Q: What chemical problem does this site pose for a binder?

A: The target, a HigA family addiction module antidote protein from Burkholderiales, presents helices and loops rich in methionine and other nonpolar residues, with an aspartate and backbone polar groups among them. A binder has to cover greasy surface without stranding those polar groups. All structures and binding outcomes here are computed predictions, and none has been measured.

Q: The target sequence is: MTPMHNPPHPGAVLSDWLEGLDGITITAFAAHLGVTRATLSRILNGHASITPDIAIRLEEALGASREMWCGMQMAYDLWIAAQKPRKRIEPLARPATAVKKEDTTGA

The starting nanobody, numbered sequentially along its chain, is: QVQLQESGGGLVQAGGSLRLSCAASGSISSSAVTGWYRQAPGKQREFVAISYGTLTSYAGSVKGRFTISRDNAKNTVYLQMNSLEPEDTAVYYCNVWQGKRSYWGQGTQVTVSA

Modelled complex:
């Protein structure tokens, strides 16, 4: 997966999608999805993640796949996590033995 | 500010193919969400295809027949449409989501005759 630079929160994409559905309210769409208005509002404002459960509901309602919604959320979460100061973690000892095992062909 | 212009629409017989292009006036970010939507007369705008990084997703009615792709170096999004049916007749719109904004093209007409 190619690293994403500053990807949108999927709630912002969803918010724009809802504007294209001409006149649907947060309350009406939440009812349509079978979730509370508060749950949907937090997602749209970027304060809550699109969970797998929500992604499935969005696929049924809007057509874009659950994998698409979850993928957008994962990219956003990875970007946010990567912005924090991080100490480098050394790779565990790399197995040079994979090459050496191929060299022992006395079979 | 990005302006989008669709092209490649036209009249085609059922079973035929068309390739739509969506040229952007500026860079399309590698993290952009790009998509195609369509609207037939008297109907609401309908989702067709969406692309984000290596992920793609399609409406059930076009899955297996349509393919979204993009060339970020050319700032262009594509929709390859195969096995076209009369029900695919619509104005097709390109959409790009980047920089916390949504951009839409003017649309290109696709007409599929029986």

How do they meet?

A: The binder's CDR1 lies against the target's N-terminal loop, CDR2 covers the helix bearing target Met68 and Met72, and CDR3 meets the helix bearing target Asp16. The binder's framework Tyr37 and Phe47 rest on target Trp17.

Q: What does S51N do in CDR2?

A: It is predicted to be harmless but brings no gain. Serine and asparagine both only graze target Met68, and the starting design remains the running best.

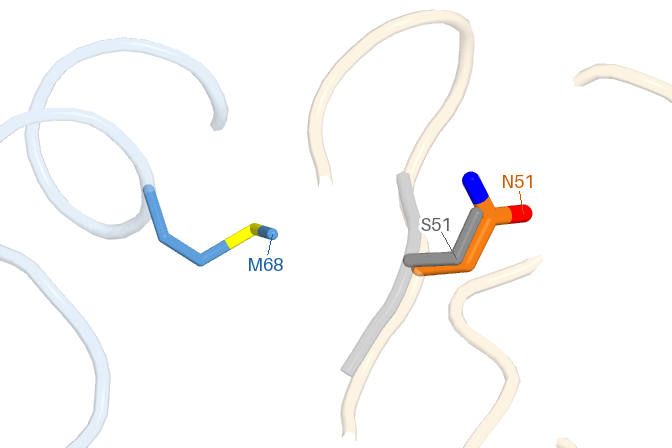
S51N beside target Met68, with the old side chain gray, the new one orange and target residues blue. Only one of the repeated predictions is pictured each time, with dashes for its possible hydrogen bonds; some don't hold up in repeat predictions, and the text doesn't count them.

Q: And S102A, in CDR3?

A: The calculation is indifferent. The binder's Ser102 donates a hydrogen bond to target Asp16, while alanine simply rests against it. That bond appears dispensable when the replacement is small.

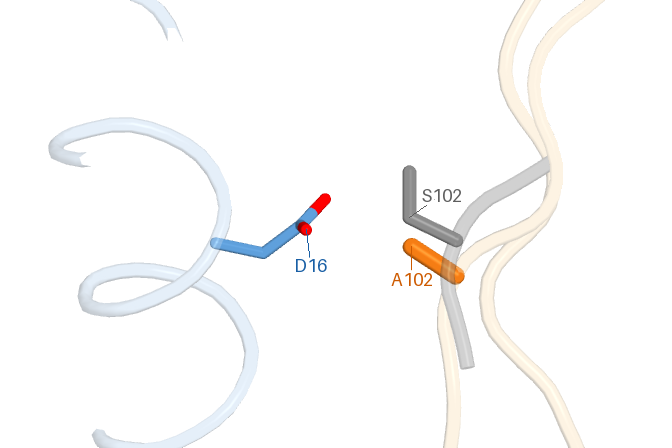
S102A next to target Asp16.

Q: What about S102R at the same position?

A: This variant is an equally good predicted binder, so serine stays. Arginine forms salt bridges with target Asp16 and Glu19, and binder Arg45 gains hydrogen bonds to the target backbone, while binder Ser31 loses target Pro7. The cost of desolvating charges and ordering a long side chain may cancel the gains.

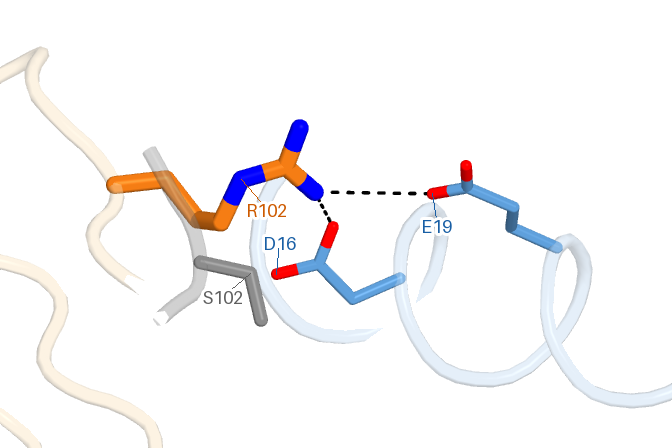
S102R with target Asp16 and Glu19.

Q: How does S30I fare in CDR1?

A: Predicted binding is about the same. Like serine, isoleucine only brushes target Met4, so its added nonpolar surface finds little to cover.

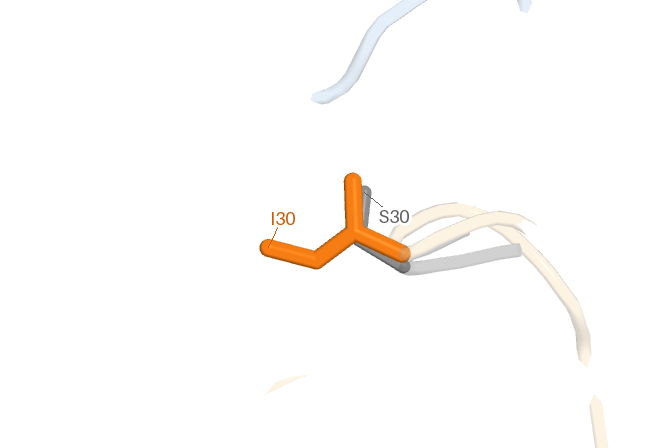
S30I, with no target residue near enough to draw.

Q: What follows from I50N in CDR2?

A: The calculation disfavors it. The binder's Ile50 sits against target Met68, whereas asparagine makes only glancing contact with target Trp17, Ala64 and Met68. A polar amide is probably a poor replacement for hydrocarbon in these surroundings.

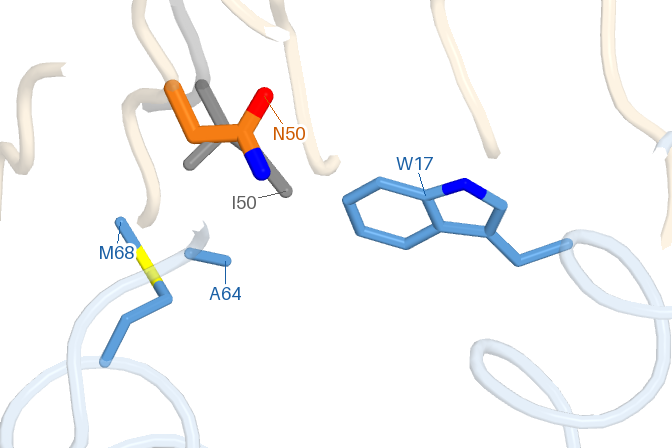
I50N among target Trp17, Ala64 and Met68.

Q: Does S31N in CDR1 change anything?

A: It is predicted to be neutral. Serine touches target Met4 and Pro7 and hydrogen-bonds to the backbone of target His5. Asparagine keeps the Met4 and His5 interactions and trades Pro7 for a bond to the backbone of target Asn6, apparently an even exchange.

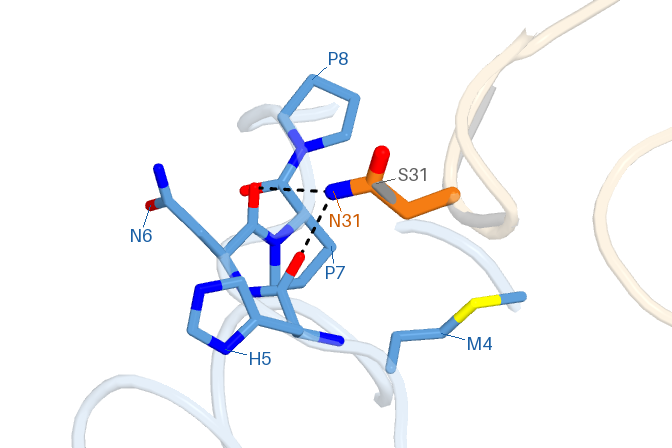
S31N along the target loop from Met4 to Pro8.

Q: And the much larger S31W?

A: The calculation has no real preference here either. Tryptophan lies on target Pro3 and Met4 and bonds to the backbone of target Thr2 and Pro3 instead of His5. Binder Ser30 gains a bond to target Thr2, while binder Tyr52 loses target Met4. This edge of the site seems to accommodate very different side chains.

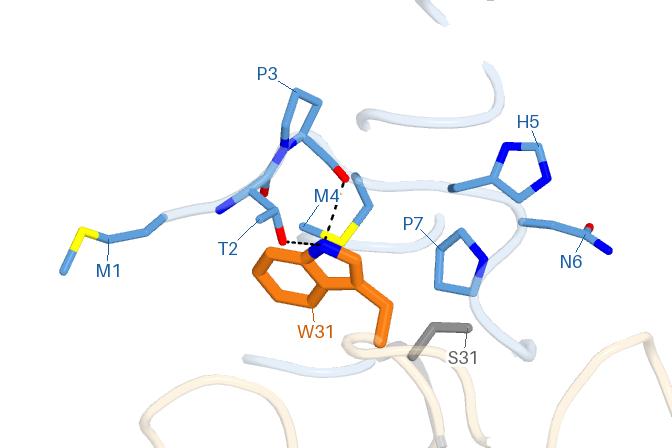
S31W along the target segment from Met1 to Pro7.

Q: What happens with S57R in CDR2?

A: It is predicted to be very harmful. The binder's Ser57 hydrogen-bonds to the backbone of target Ser65 and nestles against target Met68. With arginine, no reliable binding arrangement emerges, so its contacts cannot be interpreted. A long, charged side chain plausibly does not fit where serine does.

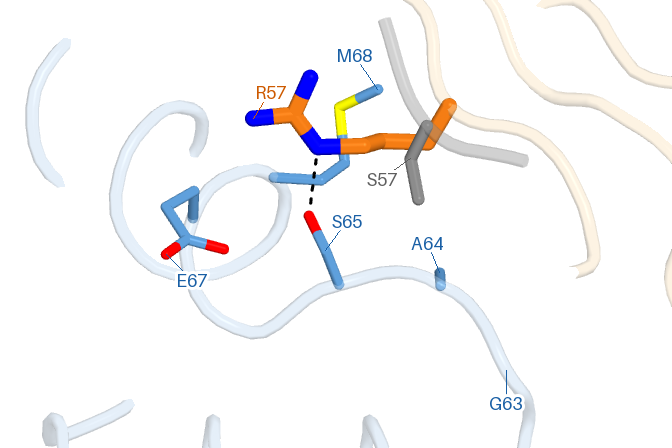
S57R near target Gly63, Ala64, Ser65, Glu67 and Met68.

Q: What about L55G, also in CDR2?

A: This variant is a far poorer predicted binder. Leucine covers part of target Met68, and glycine holds no lasting contact with the target. Binder Ser31 also shifts from target Pro7 to His5. Lost hydrophobic burial is a likely cause, and glycine may loosen the loop too.

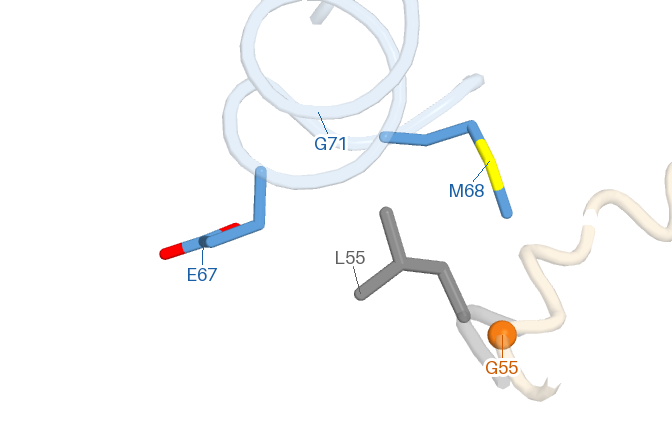
L55G opposite target Glu67, Met68 and Gly71.

Q: How does S29L do in CDR1?

A: The calculation favors it, and it becomes the running best. Neither serine nor leucine makes a persistent target contact, so the contacts do not explain the gain. An effect on the binder's own loop shape is possible.

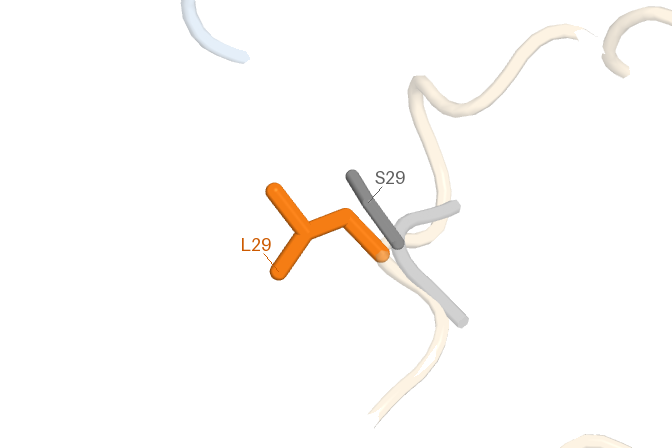
S29L, with no target residue within drawing range.

Q: With Leu29 in the binder, what does S102R do?

A: Now it is predicted to be harmful. Arginine again replaces serine's hydrogen bond with salt bridges to target Asp16 and Glu19, and the binder gains contacts with target His5, Pro8 and Leu21 elsewhere. These changes do not explain the decline, but in neither background do the salt bridges bring a net benefit.

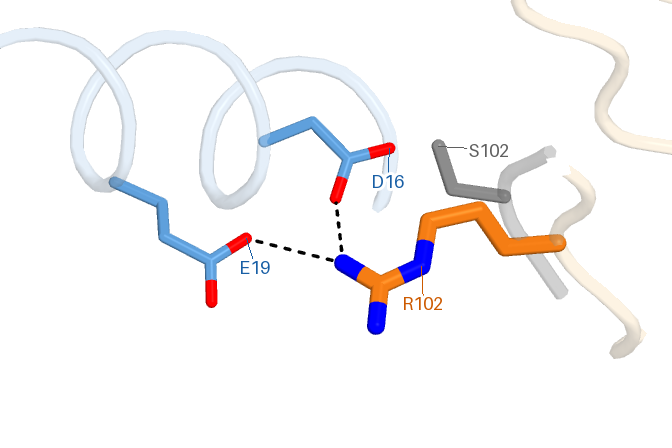
S102R in the Leu29 binder, with target Asp16 and Glu19.

Q: And S31N in this background?

A: It is again predicted to be harmless, and is not kept. Asparagine retains target Met4 but loses serine's contact with Pro7 and its bond to the His5 backbone, suggesting that neither is essential.

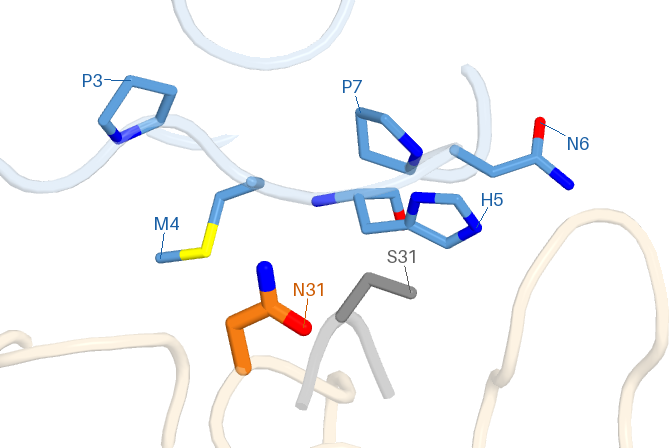
S31N in the Leu29 binder, beside target Pro3 through Pro7.

Q: What is the outcome of I50V?

A: Valine gives a poorer predicted binder. It still meets target Met68, and binder Ser57 picks up target Ala64. Being one carbon smaller than isoleucine, it probably fills the space less well, so nonpolar character alone seems insufficient.

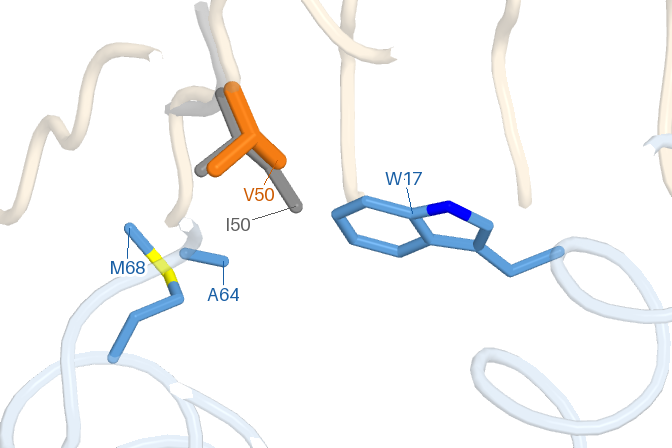
I50V facing target Trp17, Ala64 and Met68.

Q: How about Y52F in CDR2?

A: It is predicted to be helpful and joins Leu29 in the running best. The binder's Tyr52 lies on target Met4, Met68, Met72 and Ala75. Phenylalanine keeps these and, relative to that model, adds target Pro7 and Gly71. Elsewhere, binder Val33 reaches target Pro8, Gln44 reaches target Leu21, and Arg45 forms a backbone hydrogen bond with target Gly20. Tyrosine's hydroxyl has no hydrogen-bond partner on the target, so removing it may let the ring settle into this nonpolar patch.

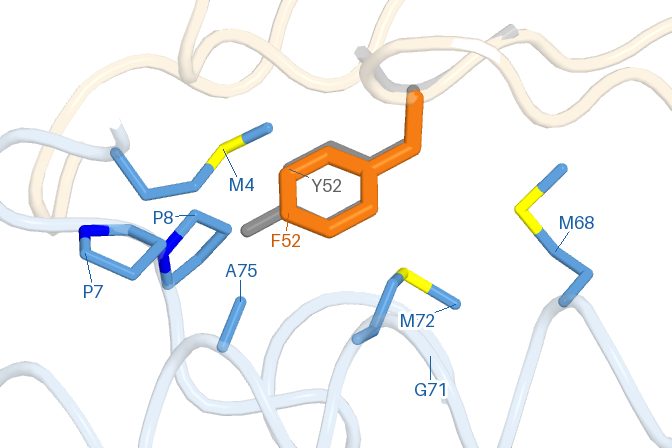
Y52F amid target Met4, Pro7, Met68, Gly71, Met72 and Ala75.

Q: What does W97F do in CDR3?

A: This variant is a better predicted binder, and Phe97 is carried forward. Both rings contact target Pro8, Ala12, Val13 and Asp16, though tryptophan's hydrogen bond to Asp16 is lost. Binder Leu55 gains target Gly71, while binder Val33 loses target Pro8 and Met72, and binder Tyr37 loses a hydrogen bond to target Trp17. The smaller ring may fit more comfortably, but the contacts alone do not account for the improvement.

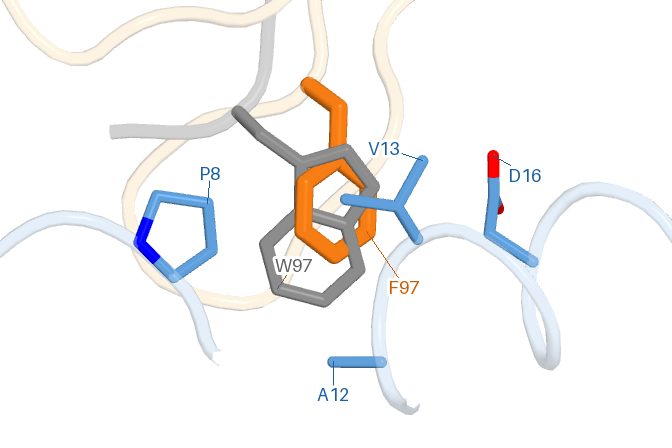
W97F against target Pro8, Ala12, Val13 and Asp16.

Q: And G53I, in CDR2?

A: It is disfavored by the calculation. Isoleucine turns glycine's faint contact with target Met4 into real packing, and binder Val33 regains target Pro8 and Met72, but binder Leu55 loses target Gly71. A branched residue may distort a loop that relies on glycine's backbone freedom.

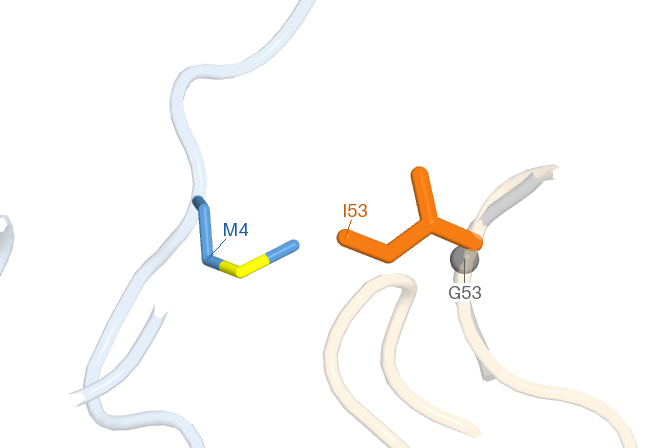
G53I beside target Met4.

Q: What comes of I50L?

A: Predicted binding holds level, and isoleucine stays. Leucine keeps target Met68 and also reaches target Trp17. Taken with asparagine and valine, this suggests that the position needs enough nonpolar volume, with the branching pattern mattering less.

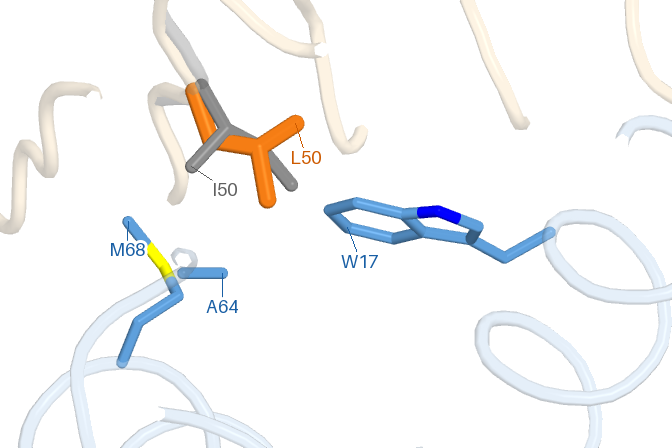
I50L with target Trp17, Ala64 and Met68.

Q: How does S102F fare?

A: The calculation strongly disfavors it. The ring presses on target Val13 and Asp16, serine's hydrogen bond disappears, and binder Phe97 loses its contact with Asp16. Since alanine is tolerated without that bond in the starting design, the likelier problem is bulk that crowds Phe97 and shields the carboxylate from water.

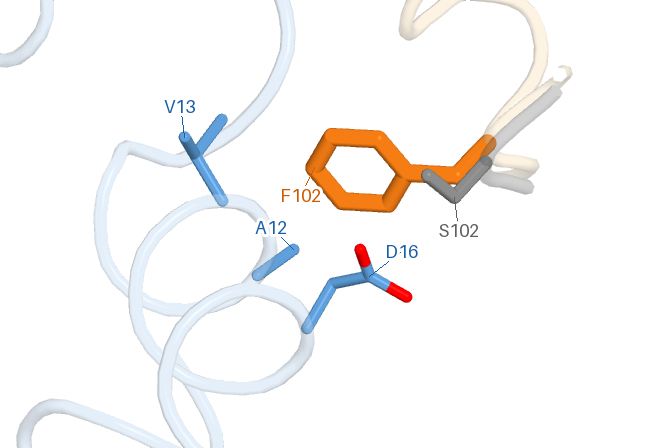
S102F near target Ala12, Val13 and Asp16.

Q: What about F97S?

A: It is predicted to be harmful. Serine keeps target Pro8 and hydrogen-bonds to target Asp16, but gives up the ring's packing on Ala12, Val13 and Asp16. Binder Val33 and Gln44 gain target contacts, while binder Leu55 loses target Gly71. Tryptophan and serine both bond to Asp16 and both trail phenylalanine, so well-fitted nonpolar coverage seems to matter more.

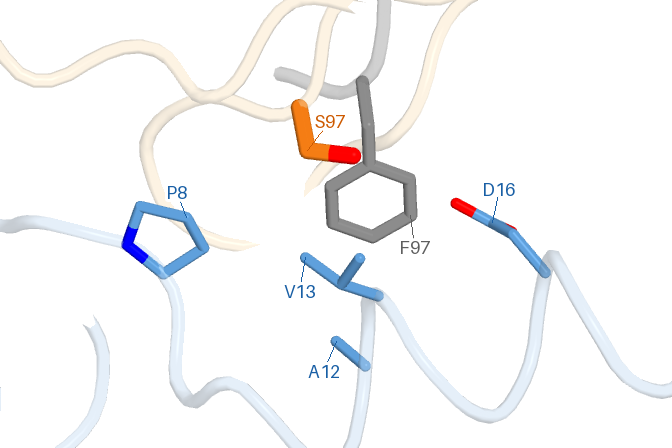
F97S opposite target Pro8, Ala12, Val13 and Asp16.

Q: Which design is best overall?

A: The one carrying S29L+Y52F+W97F, a far better predicted binder than the start, with a confidently modelled interface. Its sequence is: QVQLQESGGGLVQAGGSLRLSCAASGSILSSAVTGWYRQAPGKQREFVAISFGTLTSYAGSVKGRFTISRDNAKNTVYLQMNSLEPEDTAVYYCNVFQGKRSYWGQGTQVTVSA

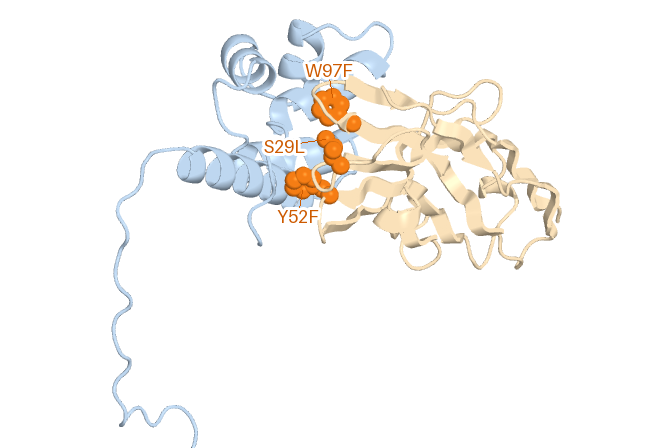
The whole final complex, with the target pale blue, the binder pale orange and the side chains that differ from the start as orange spheres.

Q: What does this target want from a binder?

A: The predictions favor close nonpolar packing around target Met68. On the binder, that means isoleucine or leucine at 50, phenylalanine at 52 and leucine at 55, with Ser57 reaching the backbone of target Ser65. They also favor phenylalanine at binder position 97, over target Pro8, Ala12 and Val13, and a small residue at 102 beside target Asp16. Binder Phe47 rests on target Trp17 in both the starting and final models, though no variant tests it. Leucine is preferred at binder position 29 for reasons that remain unclear, while 30, 31 and 51 tolerate the substitutions tried.

The predictions argue against shrinking the binder's side chains at 50 or 55, stripping the ring from 97, replacing Gly53 with isoleucine, and putting arginine at 57 or a bulky residue at 102. Here, an added salt bridge or hydrogen bond does not by itself improve predicted binding, and side chains sized to the nonpolar surface are the better guide.